The target is a bacterial sulfurtransferase.

Target sequence: MQLELGDGKIIALSEAGWLEELGEWSEEVAHGIAVNEKLEALTPEHWDIINTARDYFEEFGTVAEPRVFSKIMKKKYGADRSSSKYIYALFPYGLIKSANKIAGLPRPKGCS

Starting minibinder: SEDDEPFYSEVSREAFESDLDFLEYMALHAGILEALDNGIDDPEVFRRIRRITKEEFDALRALEAAQ

Structure prediction before any mutation:
Amino acid sequence: MQLELGDGKIIALSEAGWLEELGEWSEEVAHGIAVNEKLEALTPEHWDIINTARDYFEEFGTVAEPRVFSKIMKKKYGADRSSSKYIYALFPYGLIKSANKIAGLPRPKGCS
Amino acid sequence: SEDDEPFYSEVSREAFESDLDFLEYMALHAGILEALDNGIDDPEVFRRIRRITKEEFDALRALEAAQ
Repeated sequence: MQLELGDGKIIALSEAGWLEELGEWSEEVAHGIAVNEKLEALTPEHWDIINTARDYFEEFGTVAEPRVFSKIMKKKYGADRSSSKYIYALFPYGLIKSANKIAGLPRPKGCS
Repeated sequence: SEDDEPFYSEVSREAFESDLDFLEYMALHAGILEALDNGIDDPEVFRRIRRITKEEFDALRALEAAQ
């Protein structure tokens, strides 16, 4: 599978729609993956989650465990922007299968 | 009761290639969660937890591979 950027560059995605080369991520790539995932737009609230997930991965070398992620979100943005229900409202398949995909982070092995 | 929400079920043993990979992930996040629960949010503390966890599990992998 592939994603074509506005300048004609081709970005490789896996069969399941995950970014194959992590260093090729950009906001335009995130938008393209979000369209594949049938999101209408990436709002500032989406970007808060995407950026937090990417910052965590840069710090720890792995994707955040959901309970840890919720606590980080609570500290940064408050309790009303940190729950699992809040995240699922913005990303229909949650942190691991939806937000991390759009953020260009590695999928957990065994997920399709 | 909320432990069975889809959000939590996305990360399980099946997501990992080996027991040690899974246990390392769980150990790392248990340490980070404990620090957060105690009001610690210093990035240096989190980097130390990551480093110690990685070193311990790399040593376990080396021991296992020697058998």

All structures and outcomes here are computed predictions, and none has been tested at the bench.

## Candidate 1: Glu10Phe/Leu28Tyr/Arg47Trp

The starting design is our first template. Its Glu10, in helix 1, hydrogen-bonds to target Tyr88 and the Ile96 backbone. Binder Leu28 (helix 2) grazes target Phe60 and Thr62, and Arg47 (helix 3) grazes target Glu59.

Relative to the template, these edits make the predicted interaction much weaker, and no reliable pose emerges. Phenylalanine cannot replace the glutamate's hydrogen bonds, a plausible cause, though the other new aromatics may contribute.

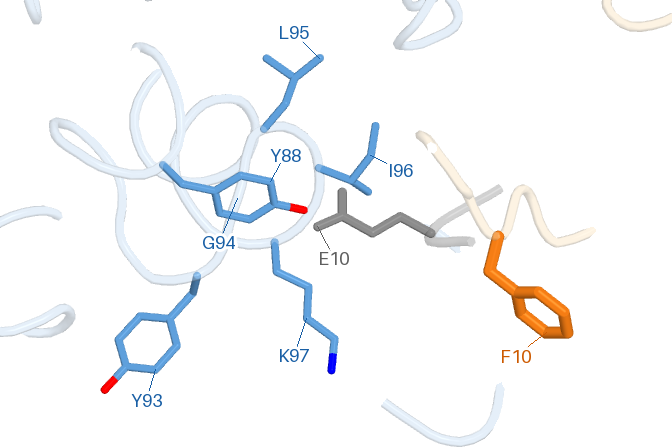
Glu10Phe near target Tyr88 and Ile96, with the old side chain gray, the new one orange and target residues blue. Only one of the repeated predictions is pictured each time, with dashes for its possible hydrogen bonds; the discussion ignores those that don't recur across predictions.

## Candidate 2: Ile32Met/Phe46Ile

Binder Ile32, in helix 2, rests against target Tyr56, Phe60 and Val68, and Phe46 meets the same Phe60 from helix 3.

Introduced into the binder, the pair compromises predicted affinity. The complex cannot be placed with confidence. Both replacements are hydrophobic, so this patch probably cares about shape as well as greasiness.

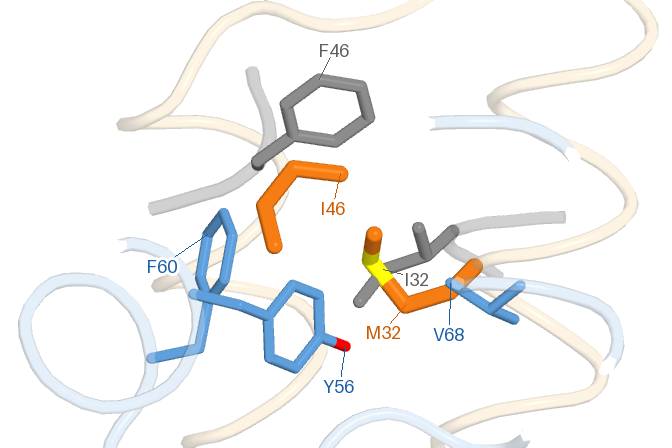
Ile32Met/Phe46Ile beside target Tyr56, Phe60 and Val68.

## Candidate 3: Tyr25Leu/Arg47Leu/Arg50Ser

Binder Tyr25, in helix 2, hydrogen-bonds to the target backbone at Val63 and Glu65. On helix 3, Arg47 brushes target Glu59 and Arg50 lies against target Phe60.

Predicted binding trails far behind the template's, with no dependable pose. Leucine has no hydroxyl to offer that backbone, which I suspect matters, but losing the arginines could also hurt.

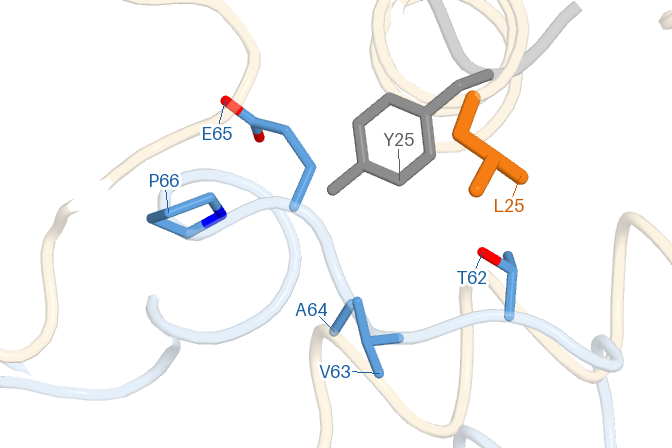
Tyr25Leu, laid onto the template's pose, beside target Val63, Ala64 and Glu65.

## Candidate 4: Ser12Glu

Binder Ser12 sits in the loop after helix 1 and makes no lasting target contact.

The mutant should bind more avidly than the template, and takes its place. Glu12 finds no steady partner either, although binder Tyr25 now packs against target Val63. Attraction to the target's lysines is conceivable, but the contacts do not settle the cause.

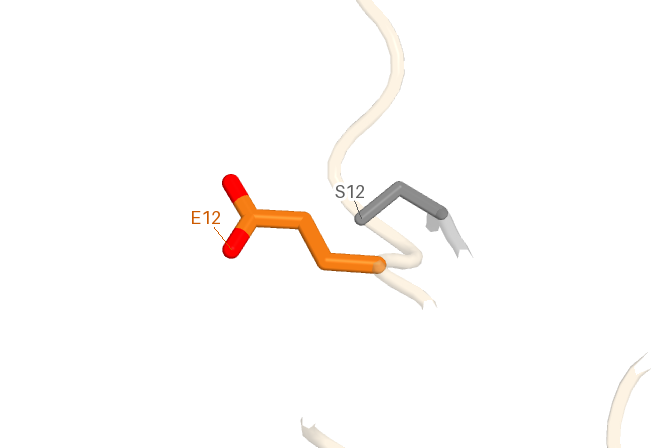
Ser12Glu, with no target residue close enough to draw.

## Candidate 5: Asp21Thr/Ile32Val

Both edits fall in helix 2, where Asp21 has no steady partner and Ile32 touches target Phe60 and Val68.

Together they weaken the modelled interaction relative to the template. Thr21 stays unengaged, while Val32 keeps Val68 but loses Phe60. The pose shifts, separating binder Val11 from target Ile96 and breaking the hydrogen bond from binder Arg50 to the target's Glu59 backbone. Valine may be too short to seat the helix as before, though its effect is not isolated.

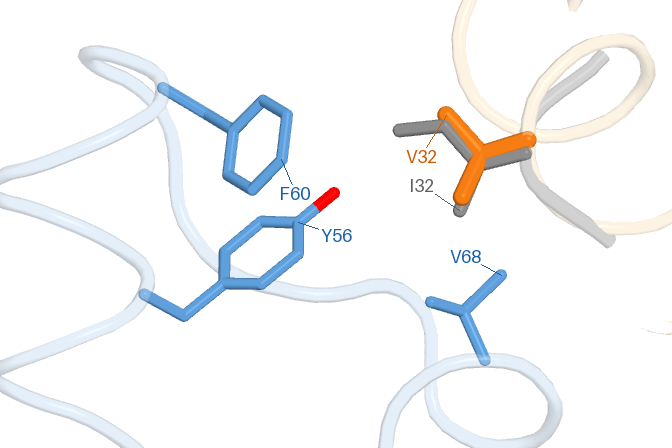
Ile32Val with target Tyr56, Phe60 and Val68.

## Candidate 6: Pro6Ala/Arg50Lys

Binder Pro6, in helix 1, has no persistent contact in this template. Arg50 leans on target Phe60 and hydrogen-bonds to the Glu59 backbone.

The pair gives a greatly improved predicted affinity, and this becomes the template. Ala6 skims target Ser84 and Tyr88, while Lys50 both packs against Phe60 and bonds to its backbone. Binder Glu12 gains a salt bridge to target Lys97, and binder Glu10 and Arg47 settle against target Tyr88 and Phe60, respectively, although Ile32 leaves Phe60. Alanine may relax helix 1, and lysine may fit the backbone better; either could account for the gain.

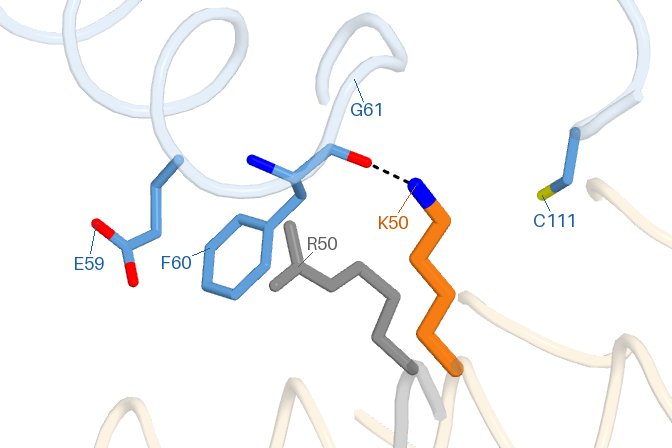
Arg50Lys near target Glu59, Phe60 and Gly61.

## Candidate 7: Glu17Phe/Asp21Pro/Asp41Glu

In the binder's loops, Glu17 just reaches target Lys109 and Asp41 lies against target Lys75. Binder Asp21 now touches target Gly110.

Computed binding falls far short of the template's, and the pose is uncertain. Proline could distort helix 2, while phenylalanine removes a negative charge near a lysine, but the effects cannot be separated.

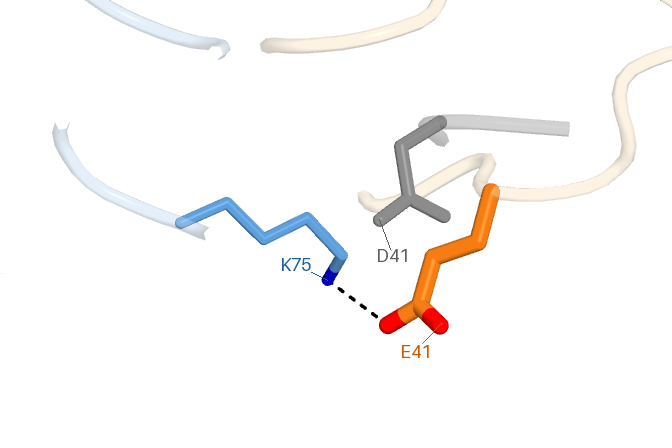
Asp41Glu beside target Lys75.

## Candidate 8: Ser9Arg

Binder Ser9, in helix 1, has no steady contact with the target.

This mutant should bind far less avidly than the template. Arg9 has no partner either, yet binder Phe7 loses target Ile87, and binder Glu10 loses its packing and backbone hydrogen bond at target Ile96. The damage looks indirect, perhaps a change in how helix 1 sits in this particular sequence.

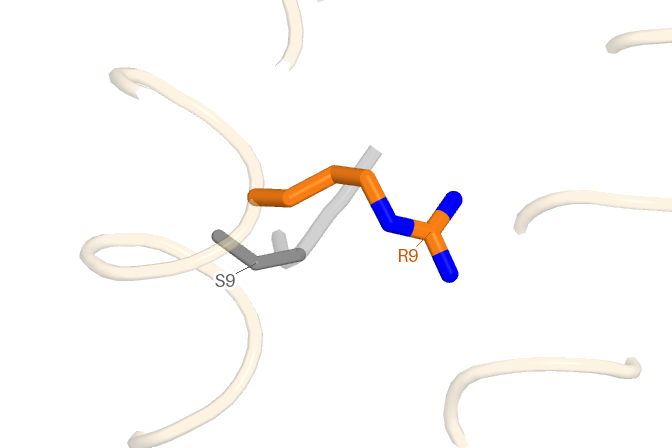
Ser9Arg, with no target residue within drawing distance.

## Candidate 9: Asp3Asn/Asp21Asn

Binder Asp3, early in helix 1, touches target Ser83 and hydrogen-bonds to the side chain and backbone of Ser84. Binder Asp21 rests on target Gly110.

Compared with the template, the amides make the predicted interaction far weaker, leaving no trustworthy pose. Asparagine nearly preserves aspartate's shape, so lost charge at one or both sites is the likely explanation.

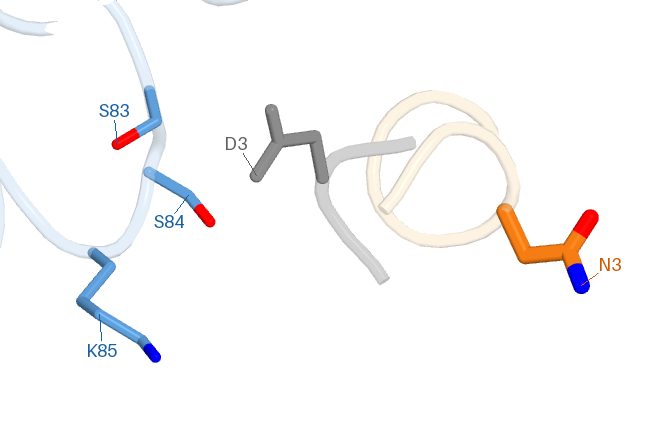
Asp3Asn, superposed on the template's pose, near target Ser83, Ser84 and Lys85.

## Candidate 10: Ile52Ala

Binder Ile52 belongs to helix 3 and makes no regular target contact.

With alanine here, predicted affinity is about conserved, and the template stays. Ala52 is also unengaged, and binder Asp3 adds some packing against target Ser84. Recognition apparently does not need the larger side chain.

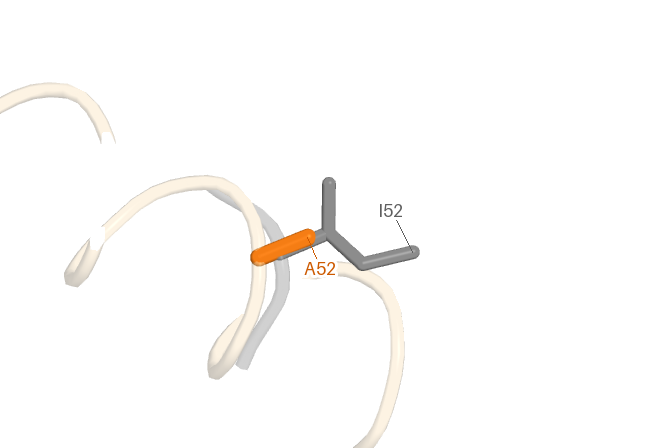
Ile52Ala, with no target residue near enough to show.

## Candidate 11: Lys50Arg/Arg61Thr

On helix 3, Lys50 engages target Phe60 by packing and a backbone hydrogen bond, while Arg61 grazes target Ser112.

Modelled binding trails the template's. Arg50 keeps both kinds of contact with Phe60, and Thr61 has no steady partner, so the contacts explain little. A preference for lysine would agree with candidate 6, but neither comparison isolates it.

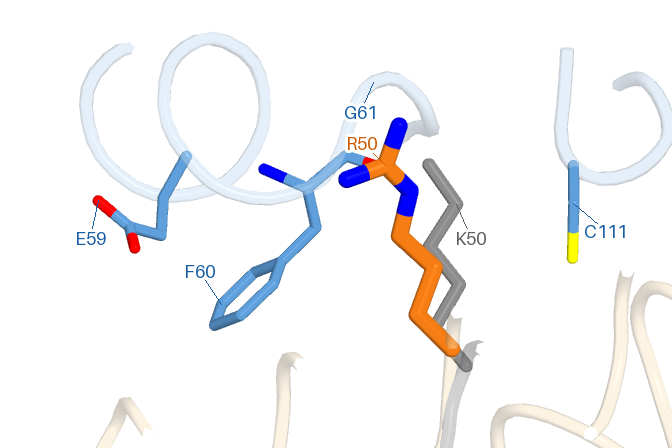
Lys50Arg beside target Glu59, Phe60 and Gly61.

## Candidate 12: Glu17Ala/Glu24Asp/Asp37Gln

Binder Glu17 lightly touches target Lys109. In helix 2, Glu24 skims target Ser112 and Asp37 forms a salt bridge with target Lys71.

The mutant is expected to bind much less avidly than the template, and has no convincing pose. Neutralizing Asp37 removes the clearest interaction involved, making it my first suspect.

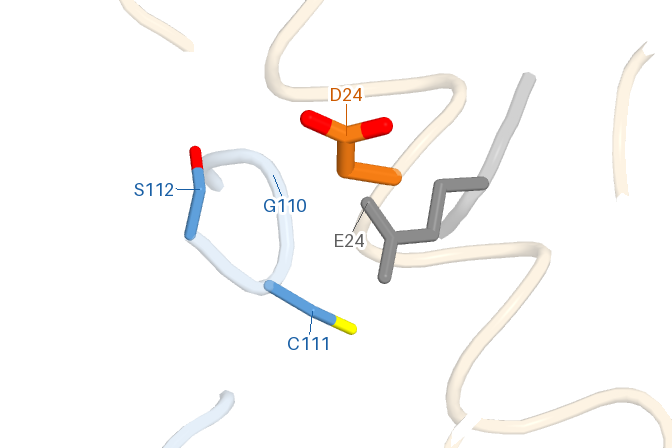
Glu24Asp, laid onto the template's pose, near target Gly110, Cys111 and Ser112.

## Candidate 13: Leu36Asn/Lys50Met

Binder Leu36, in helix 2, nestles against target Val68 and Lys71, while Lys50 holds target Phe60.

These edits leave the predicted interaction weaker than the template's. Asn36 only brushes Lys71, and Met50 keeps the Phe60 packing without the hydrogen bond. Binder Phe7, Leu28 and Pro43 pick up target Leu95, Thr62 and Phe60, respectively, but binder Tyr25 and Asp41 lose packing with target Val63 and Lys75. The new contacts seemingly cannot repay the lost hydrophobic cover and backbone bond.

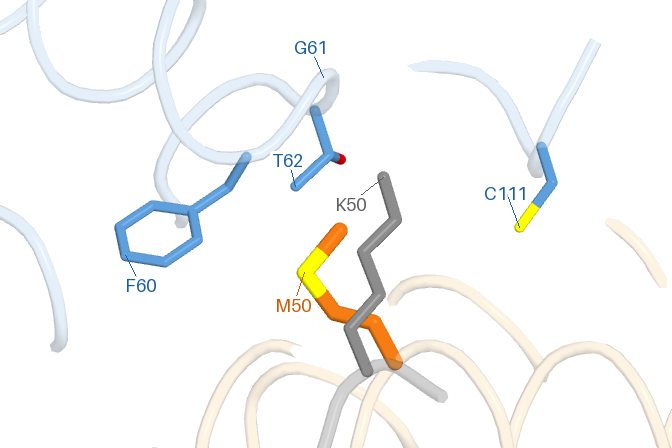
Lys50Met near target Phe60, Gly61 and Thr62.

## Candidate 14: Tyr8Ala/Ser9Arg/Leu23Arg

Binder Tyr8, in helix 1, lies against target Arg67. Neither its neighbour Ser9 nor Leu23 in helix 2 has a steady target partner.

Introduced together, the edits improve predicted affinity, and all pass into the template. None of the new side chains makes a lasting contact, so the contacts leave the gain unexplained. Ser9Arg was very costly alone; perhaps removing the adjacent tyrosine lets helix 1 accommodate it.

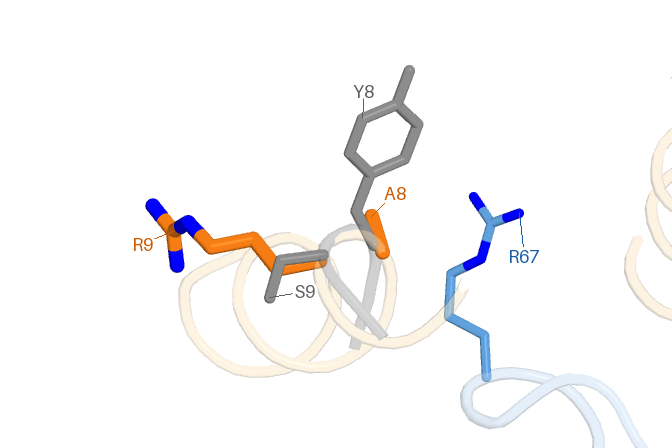
Tyr8Ala/Ser9Arg with target Arg67.

## Candidate 15: Ile32Leu/Asp41Glu/Val45Phe

Binder Ile32 touches target Val68, and Asp41 packs and pairs its charge with target Lys75. Val45, in helix 3, has no stable target contact.

Predicted binding lags far behind the template's, with no settled pose. The first two edits preserve chemistry but alter geometry, and phenylalanine might crowd the binder's own helices. Any could be responsible.

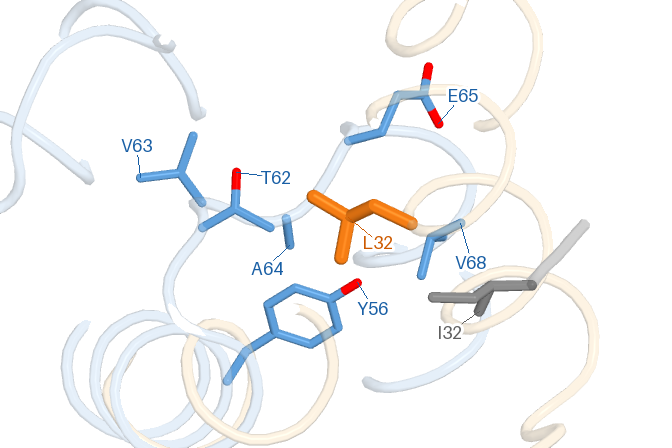
Ile32Leu, placed on the template's pose, among target Tyr56, Ala64 and Val68.

## Candidate 16: Phe16Tyr/Asp37Val

Binder Phe16, in the first loop, rests on target Pro108 and Lys109, and Asp37 bridges to target Lys71.

This mutant should bind far less avidly than the template, and its placement is unreliable. As in candidate 12, the charge facing Lys71 is gone, which suggests the bridge matters, although the added hydroxyl could also interfere.

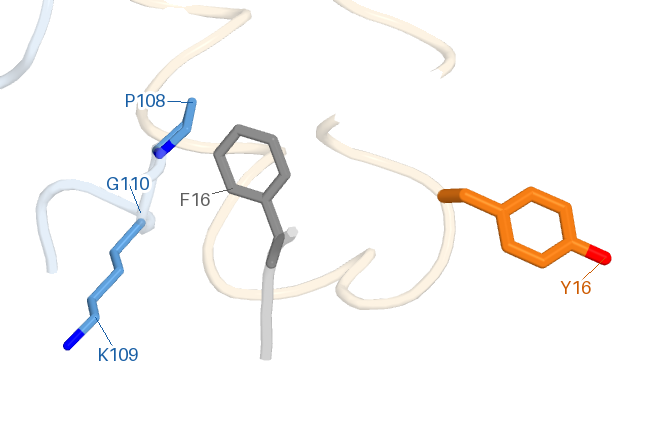
Phe16Tyr, overlaid on the template's pose, beside target Pro108, Lys109 and Gly110.

## Candidate 17: Leu28Val/Leu33Phe/Arg61Lys

In helix 2, Leu28 grazes target Thr62 and Cys111, while Leu33 fits against target Arg67, Val68 and Lys71. Binder Arg61 now has no steady partner.

Relative to the template, the computed interaction is much weaker, and no clear pose results. A rigid ring may be too bulky for Leu33's site, though valine's lower helix propensity could contribute.

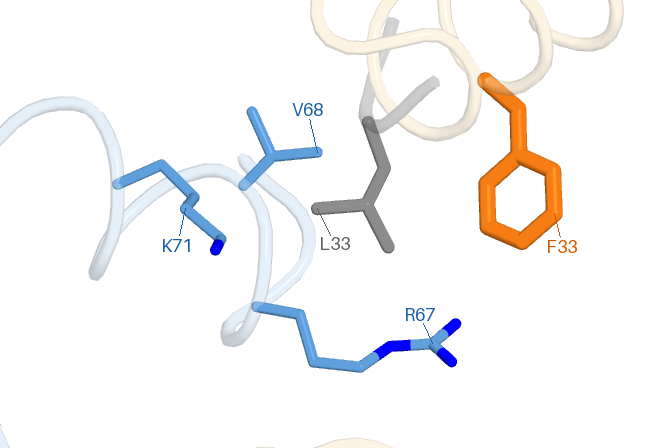
Leu33Phe, laid onto the template's pose, against target Arg67, Val68 and Lys71.

## Candidate 18: Asp3Thr/Phe16Gln/Leu28His

Binder Asp3 engages target Ser83 and Ser84, Phe16 covers target Pro108 and Lys109, and Leu28 just reaches target Thr62 and Cys111.

The combination severely compromises predicted affinity and yields no credible pose. It removes both a hydrogen-bonding carboxylate and an aromatic packing surface, so several parts of the interface may suffer at once.

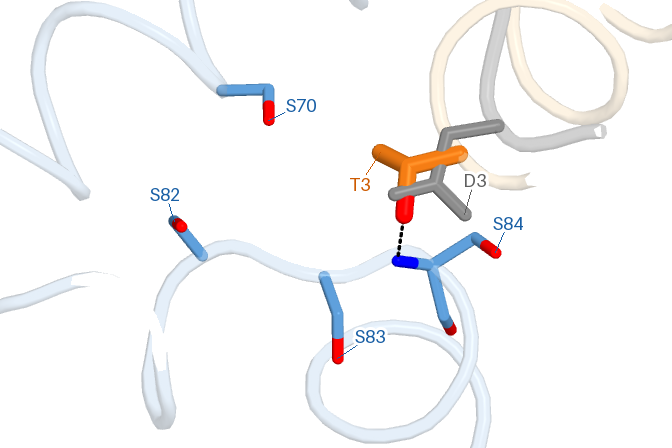
Asp3Thr near target Ser70, Ser82, Ser83 and Ser84.

## What the target wants

The best design is candidate 14, which carries Pro6Ala/Tyr8Ala/Ser9Arg/Ser12Glu/Leu23Arg/Arg50Lys. It is predicted to bind far better than the start, with a confidently modelled interface.

Final sequence: SEDDEAFAREVEREAFESDLDFREYMALHAGILEALDNGIDDPEVFRRIKRITKEEFDALRALEAAQ

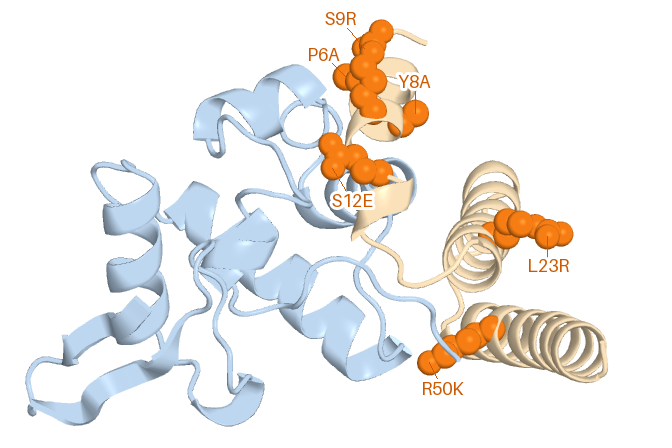
The final complex, with the target pale blue, the binder pale orange and side chains that differ from the start as orange spheres.

In and just after helix 1, the predictions favor acids around an aromatic residue. Binder Asp3 hydrogen-bonds to target Ser84, Glu10 to target Tyr88 and the Leu95 and Ile96 backbone, and Glu12 pairs with target Lys97. Binder Phe7 packs against target Pro66, Arg67 and Ile87, and farther along, Phe16 covers target Pro108 and Lys109.

On helix 2, they favor hydrogen-bonding rings followed by aliphatic side chains. Binder Tyr25 bonds to the target backbone from Val63 to Glu65, and His29, never edited, to target Tyr56 and the Glu65 backbone. Binder Ile32, Leu33 and Leu36 gather around target Val68, while Asp37 and the loop's Asp41 meet target Lys71 and Lys75. Helix 3 engages target Phe60 through Phe46, Arg47 and a backbone hydrogen-bond donor at position 50, apparently best supplied by lysine; Arg47 also pairs with target Glu59.

The predictions disfavor neutralizing the interfacial acids, replacing Tyr25 or Phe16, and reshaping the aliphatic cluster, even conservatively, though these warnings all rest on combined edits. Positions without steady contacts also deserve care: arginine at binder position 9 is strongly disfavored as a lone edit, yet is part of the best design.